Engineer: What is the target, and where does the antibody sit on it?

Analyst: It is a Syntaxin-6_N domain-containing protein from the tapeworm family Hymenolepididae, possibly just one domain of it. The site is a largely acidic helical surface plus a loop near the N-terminus. Every structure here is computed, as is every verdict on whether a swap helps, hurts or spares binding.

Engineer: The target sequence is: MDRPDPFYVVRDEIVKSLSQARVEYEAWKHEVVTKSTNIKPMETALRESVRNIDWDLEDLQETVLIVEKNPSKFCISSEELRSRQQFLQEVKNIVKNVKDQLYDPNELITGIQKPIKFDVAIANNAVSGAANRLNQNMHHNLP

The starting antibody Fv is: VH: EVQLVESGGGLVKPGGSLKLSCTASGFTFSDYRMSWVRQTPEKRLEWVAFINRDGSKTYYPDTVKGRFTISRDNAENTLYLQMSSLKSEDTAIYYCARIAKLTIDYWGLGTTLTVSS VL: DIQMTQSPSSLSASLGGRVTITCKASQDYYNLVAWYQHKPGKGPRLLIHYGDILQPGIPSRFSGSGSGRDYSFSISNLEPEDVATYYCLQYLRRYSFGAGTKLELK

Folding the sequences together gives this model.
């Protein structure tokens, strides 16, 4: 009936892209640690996936900013907004850490840096009904 | 009234360089993400550059990556596109574009780049 | 990545008539679709965003609809100023434009 909140649309794309990036990261990490000749194609794939997520983060941040600038137009709780901000920050941290390891993979080989975990916090399903009302308000009240 | 006015287009030989400018007025320029979009002679629209509000993040399609650089001067309300290693397929009308609510809501009148021997 | 297939490439229709233009994606749009009007010598003009939301100042004879991978744009009560090229845009990830539809009056 109601169309999804743009935040959740962009978030779901990021979750898909993180799953893909996780697979590419593990393959790249394996080739780096074993000093394989097959590193370059995997590095290229991972860099592209990270770039895609980085752009999606710009859009995700925009969906959060819209709510922050017009809180009276959106019926979003302080806890929901904080949950959105937490997700945004967690994905930003993953992206930064992958970029750092791509820049200097020797720190991963020497054990100075640990492998990256791609786990992100997702809002409790108990608020799905509130999310539907917020999606409707976000959709109809965009300035 | 929102206005975006591009300038700096012209005729350039292959391998050459050119810098486009876009002057913004009628809105708070630093509050908006910006883009350059071009229209080819075949009338296709192609996105070519994106920049966030403070200029710290930029993105390009593979067709122009490494050759084009988008930048902004928020104090002067101006968006730039530095183009180098130009090819005949870069011939197009270049539009300055404002991004709001995730999509492009205002475009300039365009400035024409022709890349020809 | 999302690929946009816009059809038809050209249309010819009578004053007062109705036309419909479609864009199909290789995956769901999630309503992140916009429609633009482009006349020579001007910049494109945003008509519709988020699938069916009309921009302020755009006549209600322009409309958008669709779901899933298929989106439509219609003009009713065609007027001479509607002679233009129309483009769809997906903005779910980056920007991909349809190839355009040139509208002419008979």
């Amino acid at each position: 009936m109601d169309r999804p909140d743009p935040f959740y649309v962009v978030r779901d794309e990021i979750v898909k892209s993180l799953s893909q990036a996780r697979v590419e990261y593990e393959a790249w990490k394996h080739e780096v640690v074993t000093k394989s000749t097959n590193i370059k194609p995997m590095e290229t794939a991972l860099r592209e996936s990270v770039r895609n997520i980085d752009w999606d983060l710009e859009d995700l941040q925009e969906t959060v900013l819209i709510v922050e600038k017009n809180p009276s137009k959106f019926c979003i709780s302080s806890e929901e907004l904080r949950s959105r901000q937490q997700f945004l920050q967690e994905v930003k941290n993953i992206v930064k850490n992958v970029k750092d390891q791509l820049y200097d993979p020797n720190e991963l080989i020497t054990g100075i840096q640990k492998p990256i975990k791609f786990d992100v916090a997702i809002a409790n399903n108990a608020v799905s009904g509130a999310a539907n009302r917020l999606n409707q308000n976000m959709h109809h009240n965009l300035p | 009234e929102v206005q975006l006015v591009e300038s700096g287009g012209g005729l350039v030989k292959p391998g050459g360089s050119l810098k486009l400018s876009c002057t913004a007025s009628g809105f708070t320029f630093s509050d908006y993400r910006m883009s350059w979009v071009r229209q080819t002679p075949e009338k296709r629209l192609e996105w070519v550059a994106f920049i966030n509000r403070d200029g710290s993040k930029t993105y390009y399609p593979d067709t122009v990556k490494g050759r084009f650089t988008i930048s902004r001067d928020n104090a002067e309300n101006t968006l730039y596109l530095q183009m180098s290693s130009l090819k005949s397929e870069d011939t197009a009308i270049y539009y300055c574009a404002r991004i709001a609510k995730l999509t492009i809501d205002y475009w300039g009148l365009g400035t024409t780049l022709t890349v020809s021997s | 990545d999302i690929q946009m297939t816009q059809s038809p490439s050209s249309l010819s229709a009578s004053l007062g008539g109705r036309v419909t233009i479609t864009c199909k994606a290789s995956q769901d749009y999630y309503n992140l679709v916009a429609w633009y009007q482009h006349k020579p010598g001007k910049g494109p003009r945003l008509l519709i965003h988020y699938g069916d939301i009309l921009q302020p100042g755009i006549p209600s004879r322009f409309s958008g609809s669709g779901s899933g991978r298929d989106y439509s744009f219609s003009i009713s009560n065609l007027e001479p100023e509607d002679v233009a090229t129309y483009y769809c845009l997906q903005y779910l990830r980056r920007y991909s434009f349809g190839a355009g539809t040139k509208l002419e009056l008979k």

How do they meet?

Analyst: Numbering runs sequentially along each chain, and residues without a VH or VL label are the target's. Trp55 is surrounded by VH Trp47, Phe50 and Tyr59 and VL Arg94 and Tyr95. VH Lys57, Arg33 and Arg53 form salt bridges with Asp54, Asp59 and Glu62, respectively. VL also reaches Val9, Glu13 and the loop around Arg3.

Engineer: The first trial pairs VL Y30Q in CDR-L1 with VL R94W in CDR-L3. What happens?

Analyst: Predicted binding is greatly reduced, so the starting design stays. VL Tyr30 originally rests on Val9, while VL Arg94 hydrogen-bonds to Asn52 and lies against Trp55. The variant has no reliable pose, so its contacts cannot be read, and neither swap can be blamed alone.

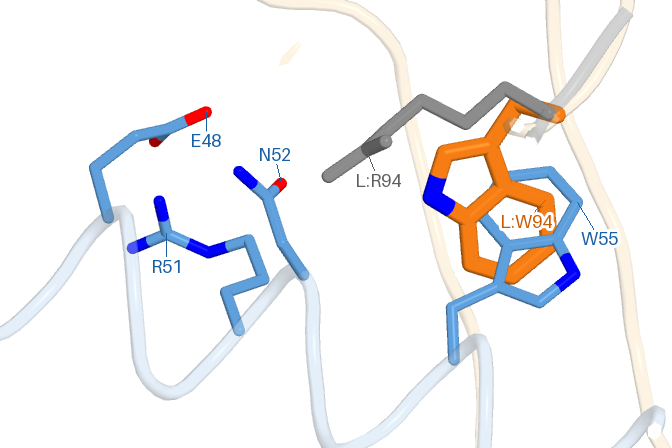
VL R94W, overlaid on the earlier pose near Glu48, Arg51, Asn52 and Trp55, with the old side chain gray, the new one orange and target residues blue. Throughout, dashed lines are the polar contacts of just the one model drawn; some don't hold up in repeat predictions, and the text doesn't count them.

Engineer: What about VL Y30R together with VL I53Y in CDR-L2?

Analyst: This pair outperforms the start in silico and becomes the best design so far. VL Arg30 keeps the Val9 contact and adds a salt bridge to Asp12. VL Tyr53 lies against Arg3 and Pro4, where isoleucine had no steady partner. VL Arg93 also gains a salt bridge to Glu13, while VL Tyr50 loses Pro6. Either swap could be responsible.

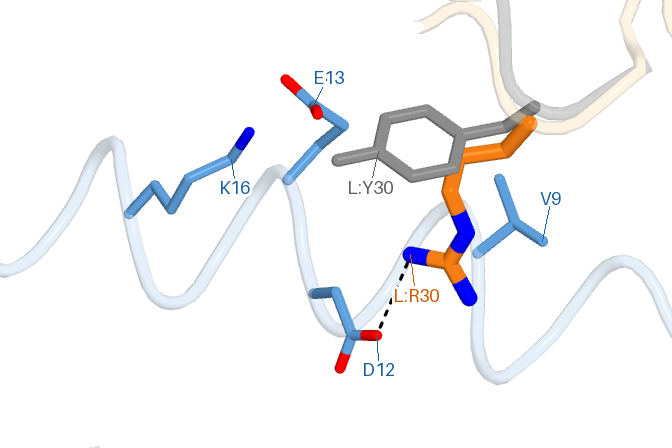
VL Y30R beside Val9, Asp12, Glu13 and Lys16.

Engineer: How does VL Y95L in CDR-L3 fare?

Analyst: It underperforms the best design so far in silico and is dropped. The tyrosine packs against Trp55, whereas leucine finds no lasting contact, and VH Leu102 loses touch with Thr63. Leucine seems a poor substitute beside the indole ring in this setting.

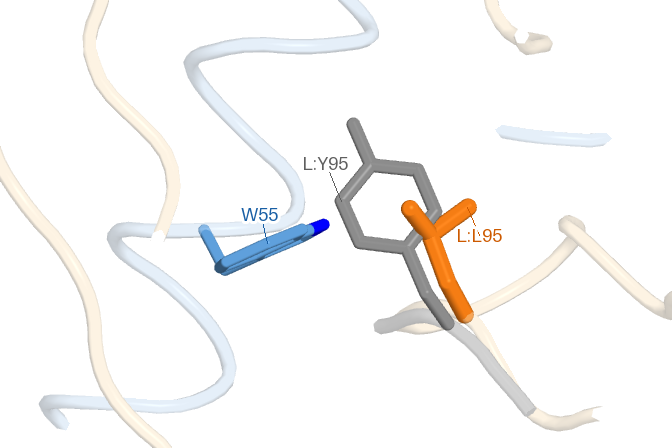
VL Y95L beside Trp55.

Engineer: And VL L32K, in CDR-L1?

Analyst: Predicted binding is sharply reduced, and the swap is discarded. The leucine sits against Val9, but lysine instead pairs with Asp59, and the pose shifts. VH Arg33 moves from Asp59 and Glu62 to Glu58, and VH Trp47 comes off Trp55. The new charge may compete for an acid that already has a partner, so a new salt bridge need not be a net gain.

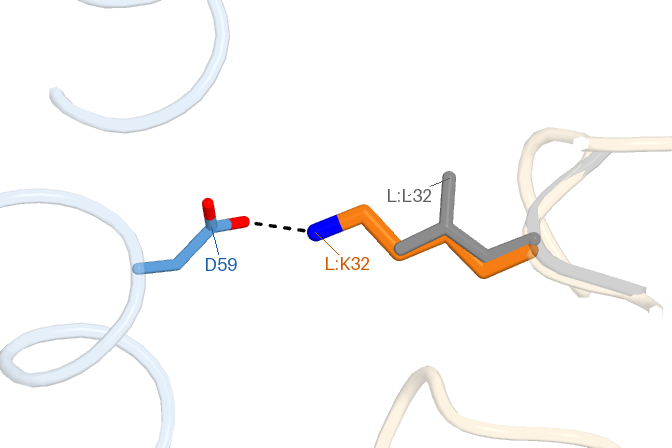
VL L32K near Asp59, with the old binder overlaid on the new pose.

Engineer: What does VL Y53N do?

Analyst: Predicted binding is essentially unchanged, so tyrosine stays. Asparagine only grazes Arg3, giving up the ring's packing on Arg3 and Pro4, while VL Tyr50 regains Pro6. The ring appears dispensable here, which suggests that VL Y30R supplied more of the earlier gain.

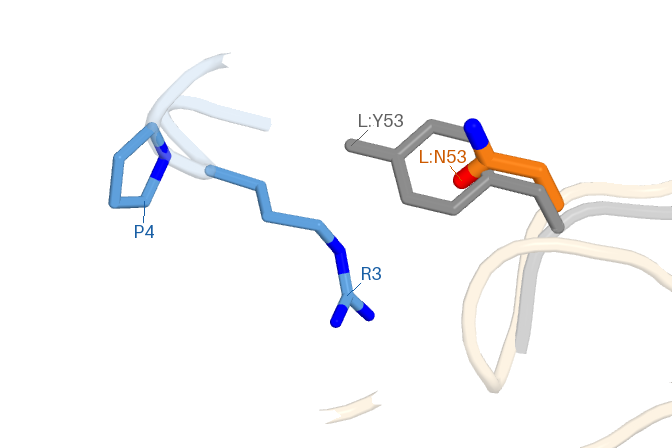
VL Y53N beside Arg3 and Pro4.

Engineer: What happens with VL R30A?

Analyst: That underperforms in silico, and arginine is retained. Alanine still touches Val9 and VL Tyr50 recovers Pro6, but the salt bridge to Asp12 is gone. This points to the value of a long, positive side chain that reaches the acid.

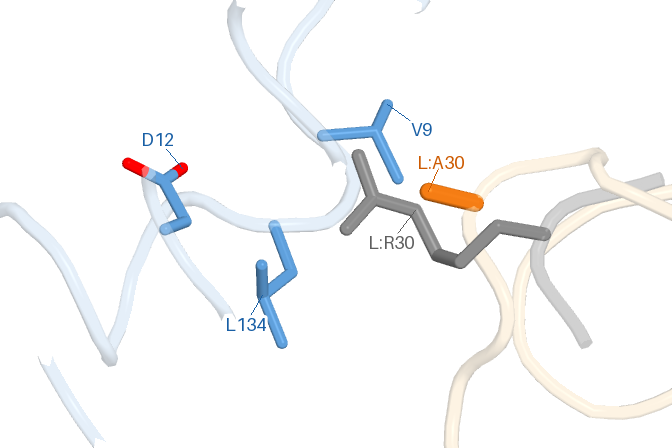
VL R30A with Val9, Asp12 and Leu134.

Engineer: Moving to CDR-H3, how does VH L102Y compare?

Analyst: Predicted binding is reduced, so the swap is not kept. Leucine fits against Asp59, Glu62 and Thr63. Tyrosine keeps the latter two and reaches Pro6 and Ile66, but leaves Asp59. Despite its wider reach, the ring may be too bulky for this spot.

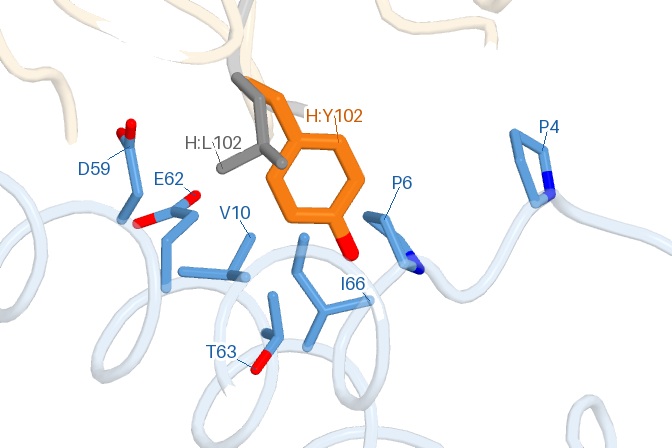
VH L102Y among Pro4, Pro6, Val10, Asp59, Glu62, Thr63 and Ile66.

Engineer: And VH L102N at the same position?

Analyst: It comes out about level in silico, and leucine remains. Asparagine gives up Glu62 and Thr63 but stays against Asp59 and hydrogen-bonds to its backbone. Elsewhere, VH Lys101 approaches the like-charged Arg3, and VH Lys57 slips off Glu58. Modest size and contact with Asp59 may matter more here than hydrophobicity.

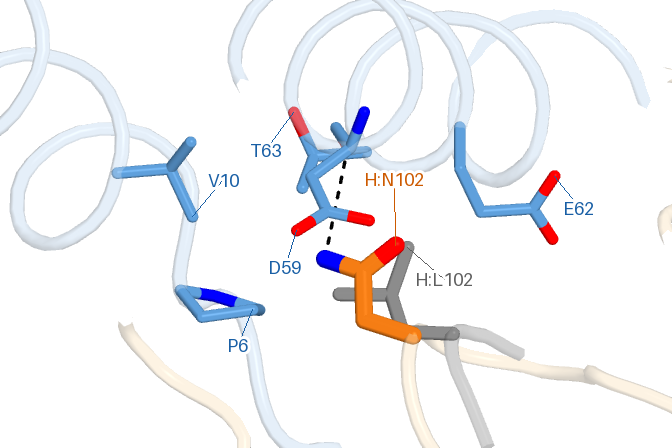
VH L102N among Pro6, Val10, Asp59, Glu62 and Thr63.

Engineer: What comes of VH Y59W in CDR-H2?

Analyst: Predicted binding is improved, making this the best design so far. Tyrosine lies against Arg51, Asp54 and Trp55. Tryptophan covers Asp54, Trp55 and Glu58 and hydrogen-bonds to the Arg51 backbone. Its broad ring and NH donor plausibly suit this stretch of helix. The gain comes even though VH Arg33 loses Glu62 and VH Lys57 nears the positive Lys99.

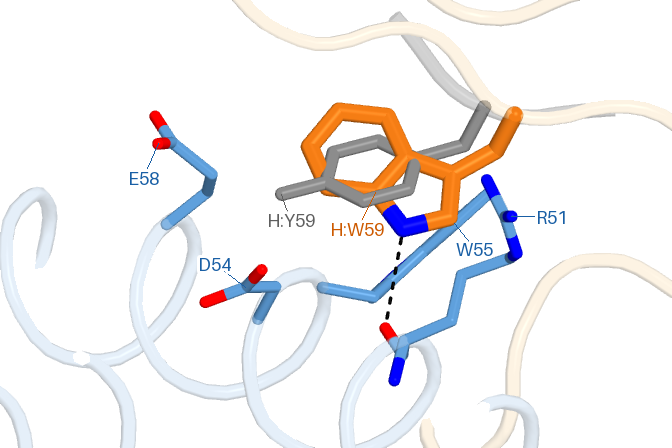
VH Y59W against Arg51, Asp54, Trp55 and Glu58.

Engineer: On that background, what about VL Y95N?

Analyst: Predicted binding holds about steady, and tyrosine is kept. Like leucine earlier, asparagine makes no stable contact with Trp55, so losing that packing cannot by itself explain leucine's result. The backgrounds differ, and the contacts leave the contrast unexplained.

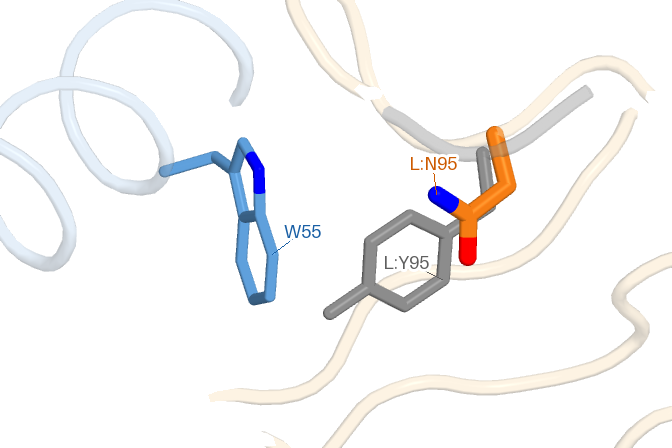
VL Y95N beside Trp55.

Engineer: How about VH F50N, in CDR-H2?

Analyst: It outperforms the best design so far in silico and takes its place. Both side chains touch Trp55, so the differences lie nearby. VH Asn52 gains a hydrogen bond to Glu58, VH Arg33 replaces VH Arg53 in pairing with Glu62, and the VH Lys101 backbone bonds to Glu62 as well. A smaller, polar residue may let its neighbors settle against these acids.

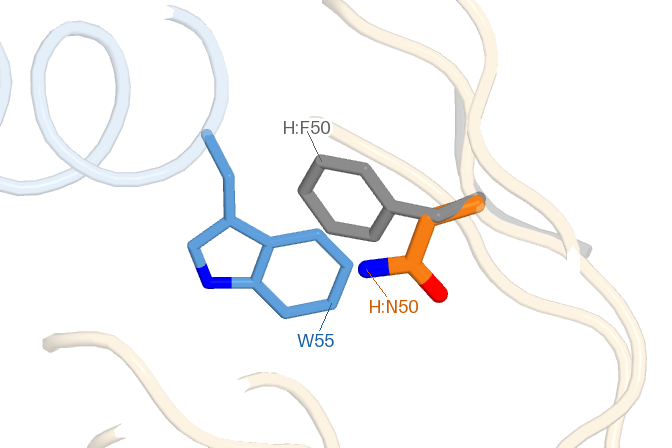
VH F50N beside Trp55.

Engineer: What if VH W59Y is combined with VL Y53S?

Analyst: Together they underperform in silico, and neither is carried forward. VH Tyr59 hydrogen-bonds to Glu58 but loses Arg51, and VH Asn52 loses its own bond to Glu58. VL Ser53 trades packing along Asp2, Arg3 and Pro4 for a hydrogen bond to Arg3. The earlier single swaps make the lost tryptophan the likelier cause, though this trial cannot separate the two.

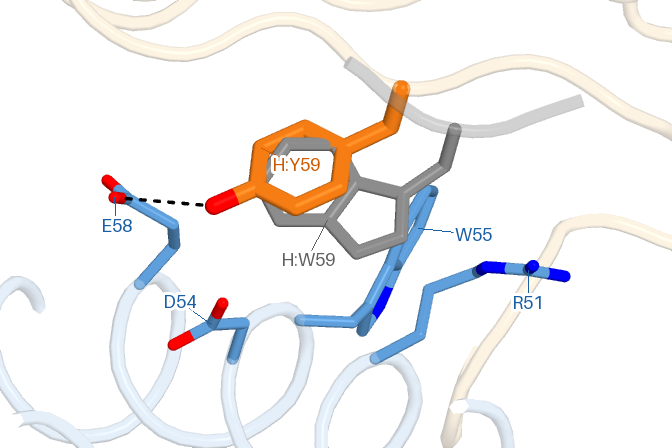
VH W59Y against Arg51, Asp54, Trp55 and Glu58.

Engineer: How does VL L32F do?

Analyst: Predicted binding is roughly unchanged, so leucine stays. Phenylalanine extends the Val9 contact to Pro6 and Val10, and VL Tyr50 gains hydrogen bonds to the target's loop. However, VH Leu102 loses Pro6 and VL Tyr53 loses Arg3, so gains and losses may cancel. This nonpolar patch seems to tolerate a ring much better than lysine.

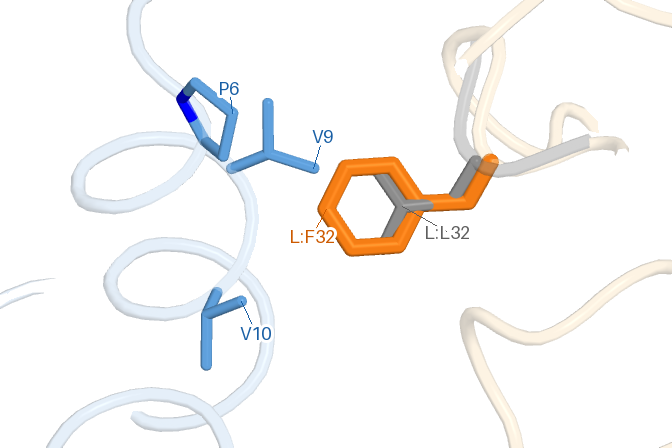
VL L32F against Pro6, Val9 and Val10.

Engineer: And VH R33Y, in CDR-H1?

Analyst: Predicted binding is reduced, and arginine stays. It forms salt bridges with both Asp59 and Glu62, whereas tyrosine only touches and hydrogen-bonds to Glu58. VH Asn52 loses Glu58 and VH Lys101 loses Glu62, although VH Arg53 picks the latter up. A neutral ring probably cannot replace a positive charge amid these acids.

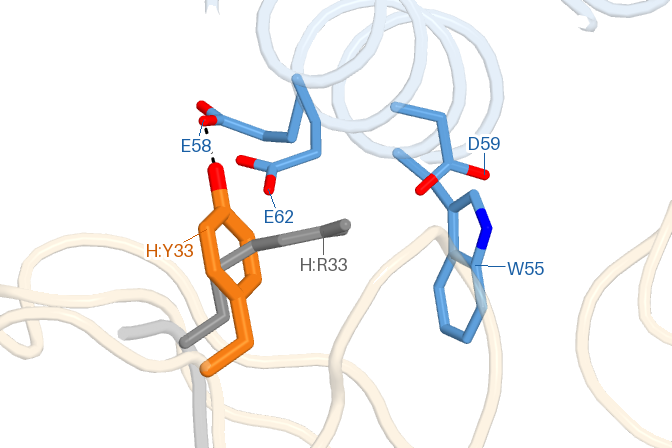
VH R33Y near Trp55, Glu58, Asp59 and Glu62.

Engineer: Which design is best overall?

Analyst: The one carrying VH F50N and Y59W with VL Y30R and I53Y. It far outperforms the start in silico, and its interface is confidently predicted. Its sequence is: VH: EVQLVESGGGLVKPGGSLKLSCTASGFTFSDYRMSWVRQTPEKRLEWVANINRDGSKTWYPDTVKGRFTISRDNAENTLYLQMSSLKSEDTAIYYCARIAKLTIDYWGLGTTLTVSS VL: DIQMTQSPSSLSASLGGRVTITCKASQDYRNLVAWYQHKPGKGPRLLIHYGDYLQPGIPSRFSGSGSGRDYSFSISNLEPEDVATYYCLQYLRRYSFGAGTKLELK

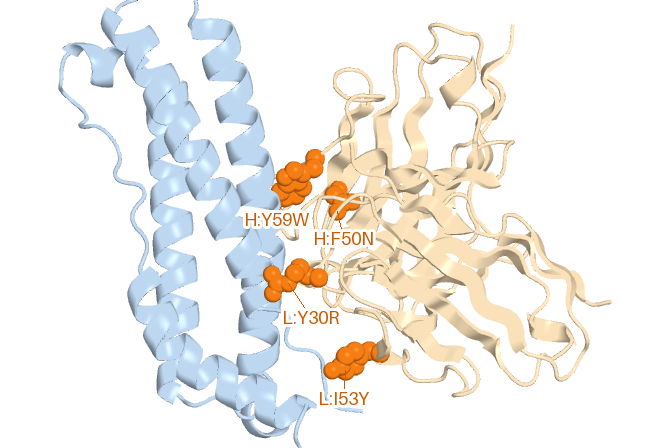
The final complex, with the target pale blue, the binder pale orange and side chains that differ from the start as orange spheres.

Engineer: So what does this target want from a binder?

Analyst: The predictions favor well-placed positive charges: arginine at VH 33 for Asp59 and Glu62, and at VL 30 for Asp12. Around Trp55, they favor tryptophan at VH 59 and the smaller, polar asparagine at VH 50. VL Arg94 also contacts Glu48, Asn52 and Trp55, though it is never changed alone.

VL 32 does best with a nonpolar side chain against Val9, and VH 102 with a modest one against Asp59. VL 53 and VL 95 each tolerate asparagine in place of tyrosine. The predictions argue against lysine at VL 32, leucine at VL 95, tyrosine at VH 102, removing either favored arginine, and combining VL Y30Q with R94W.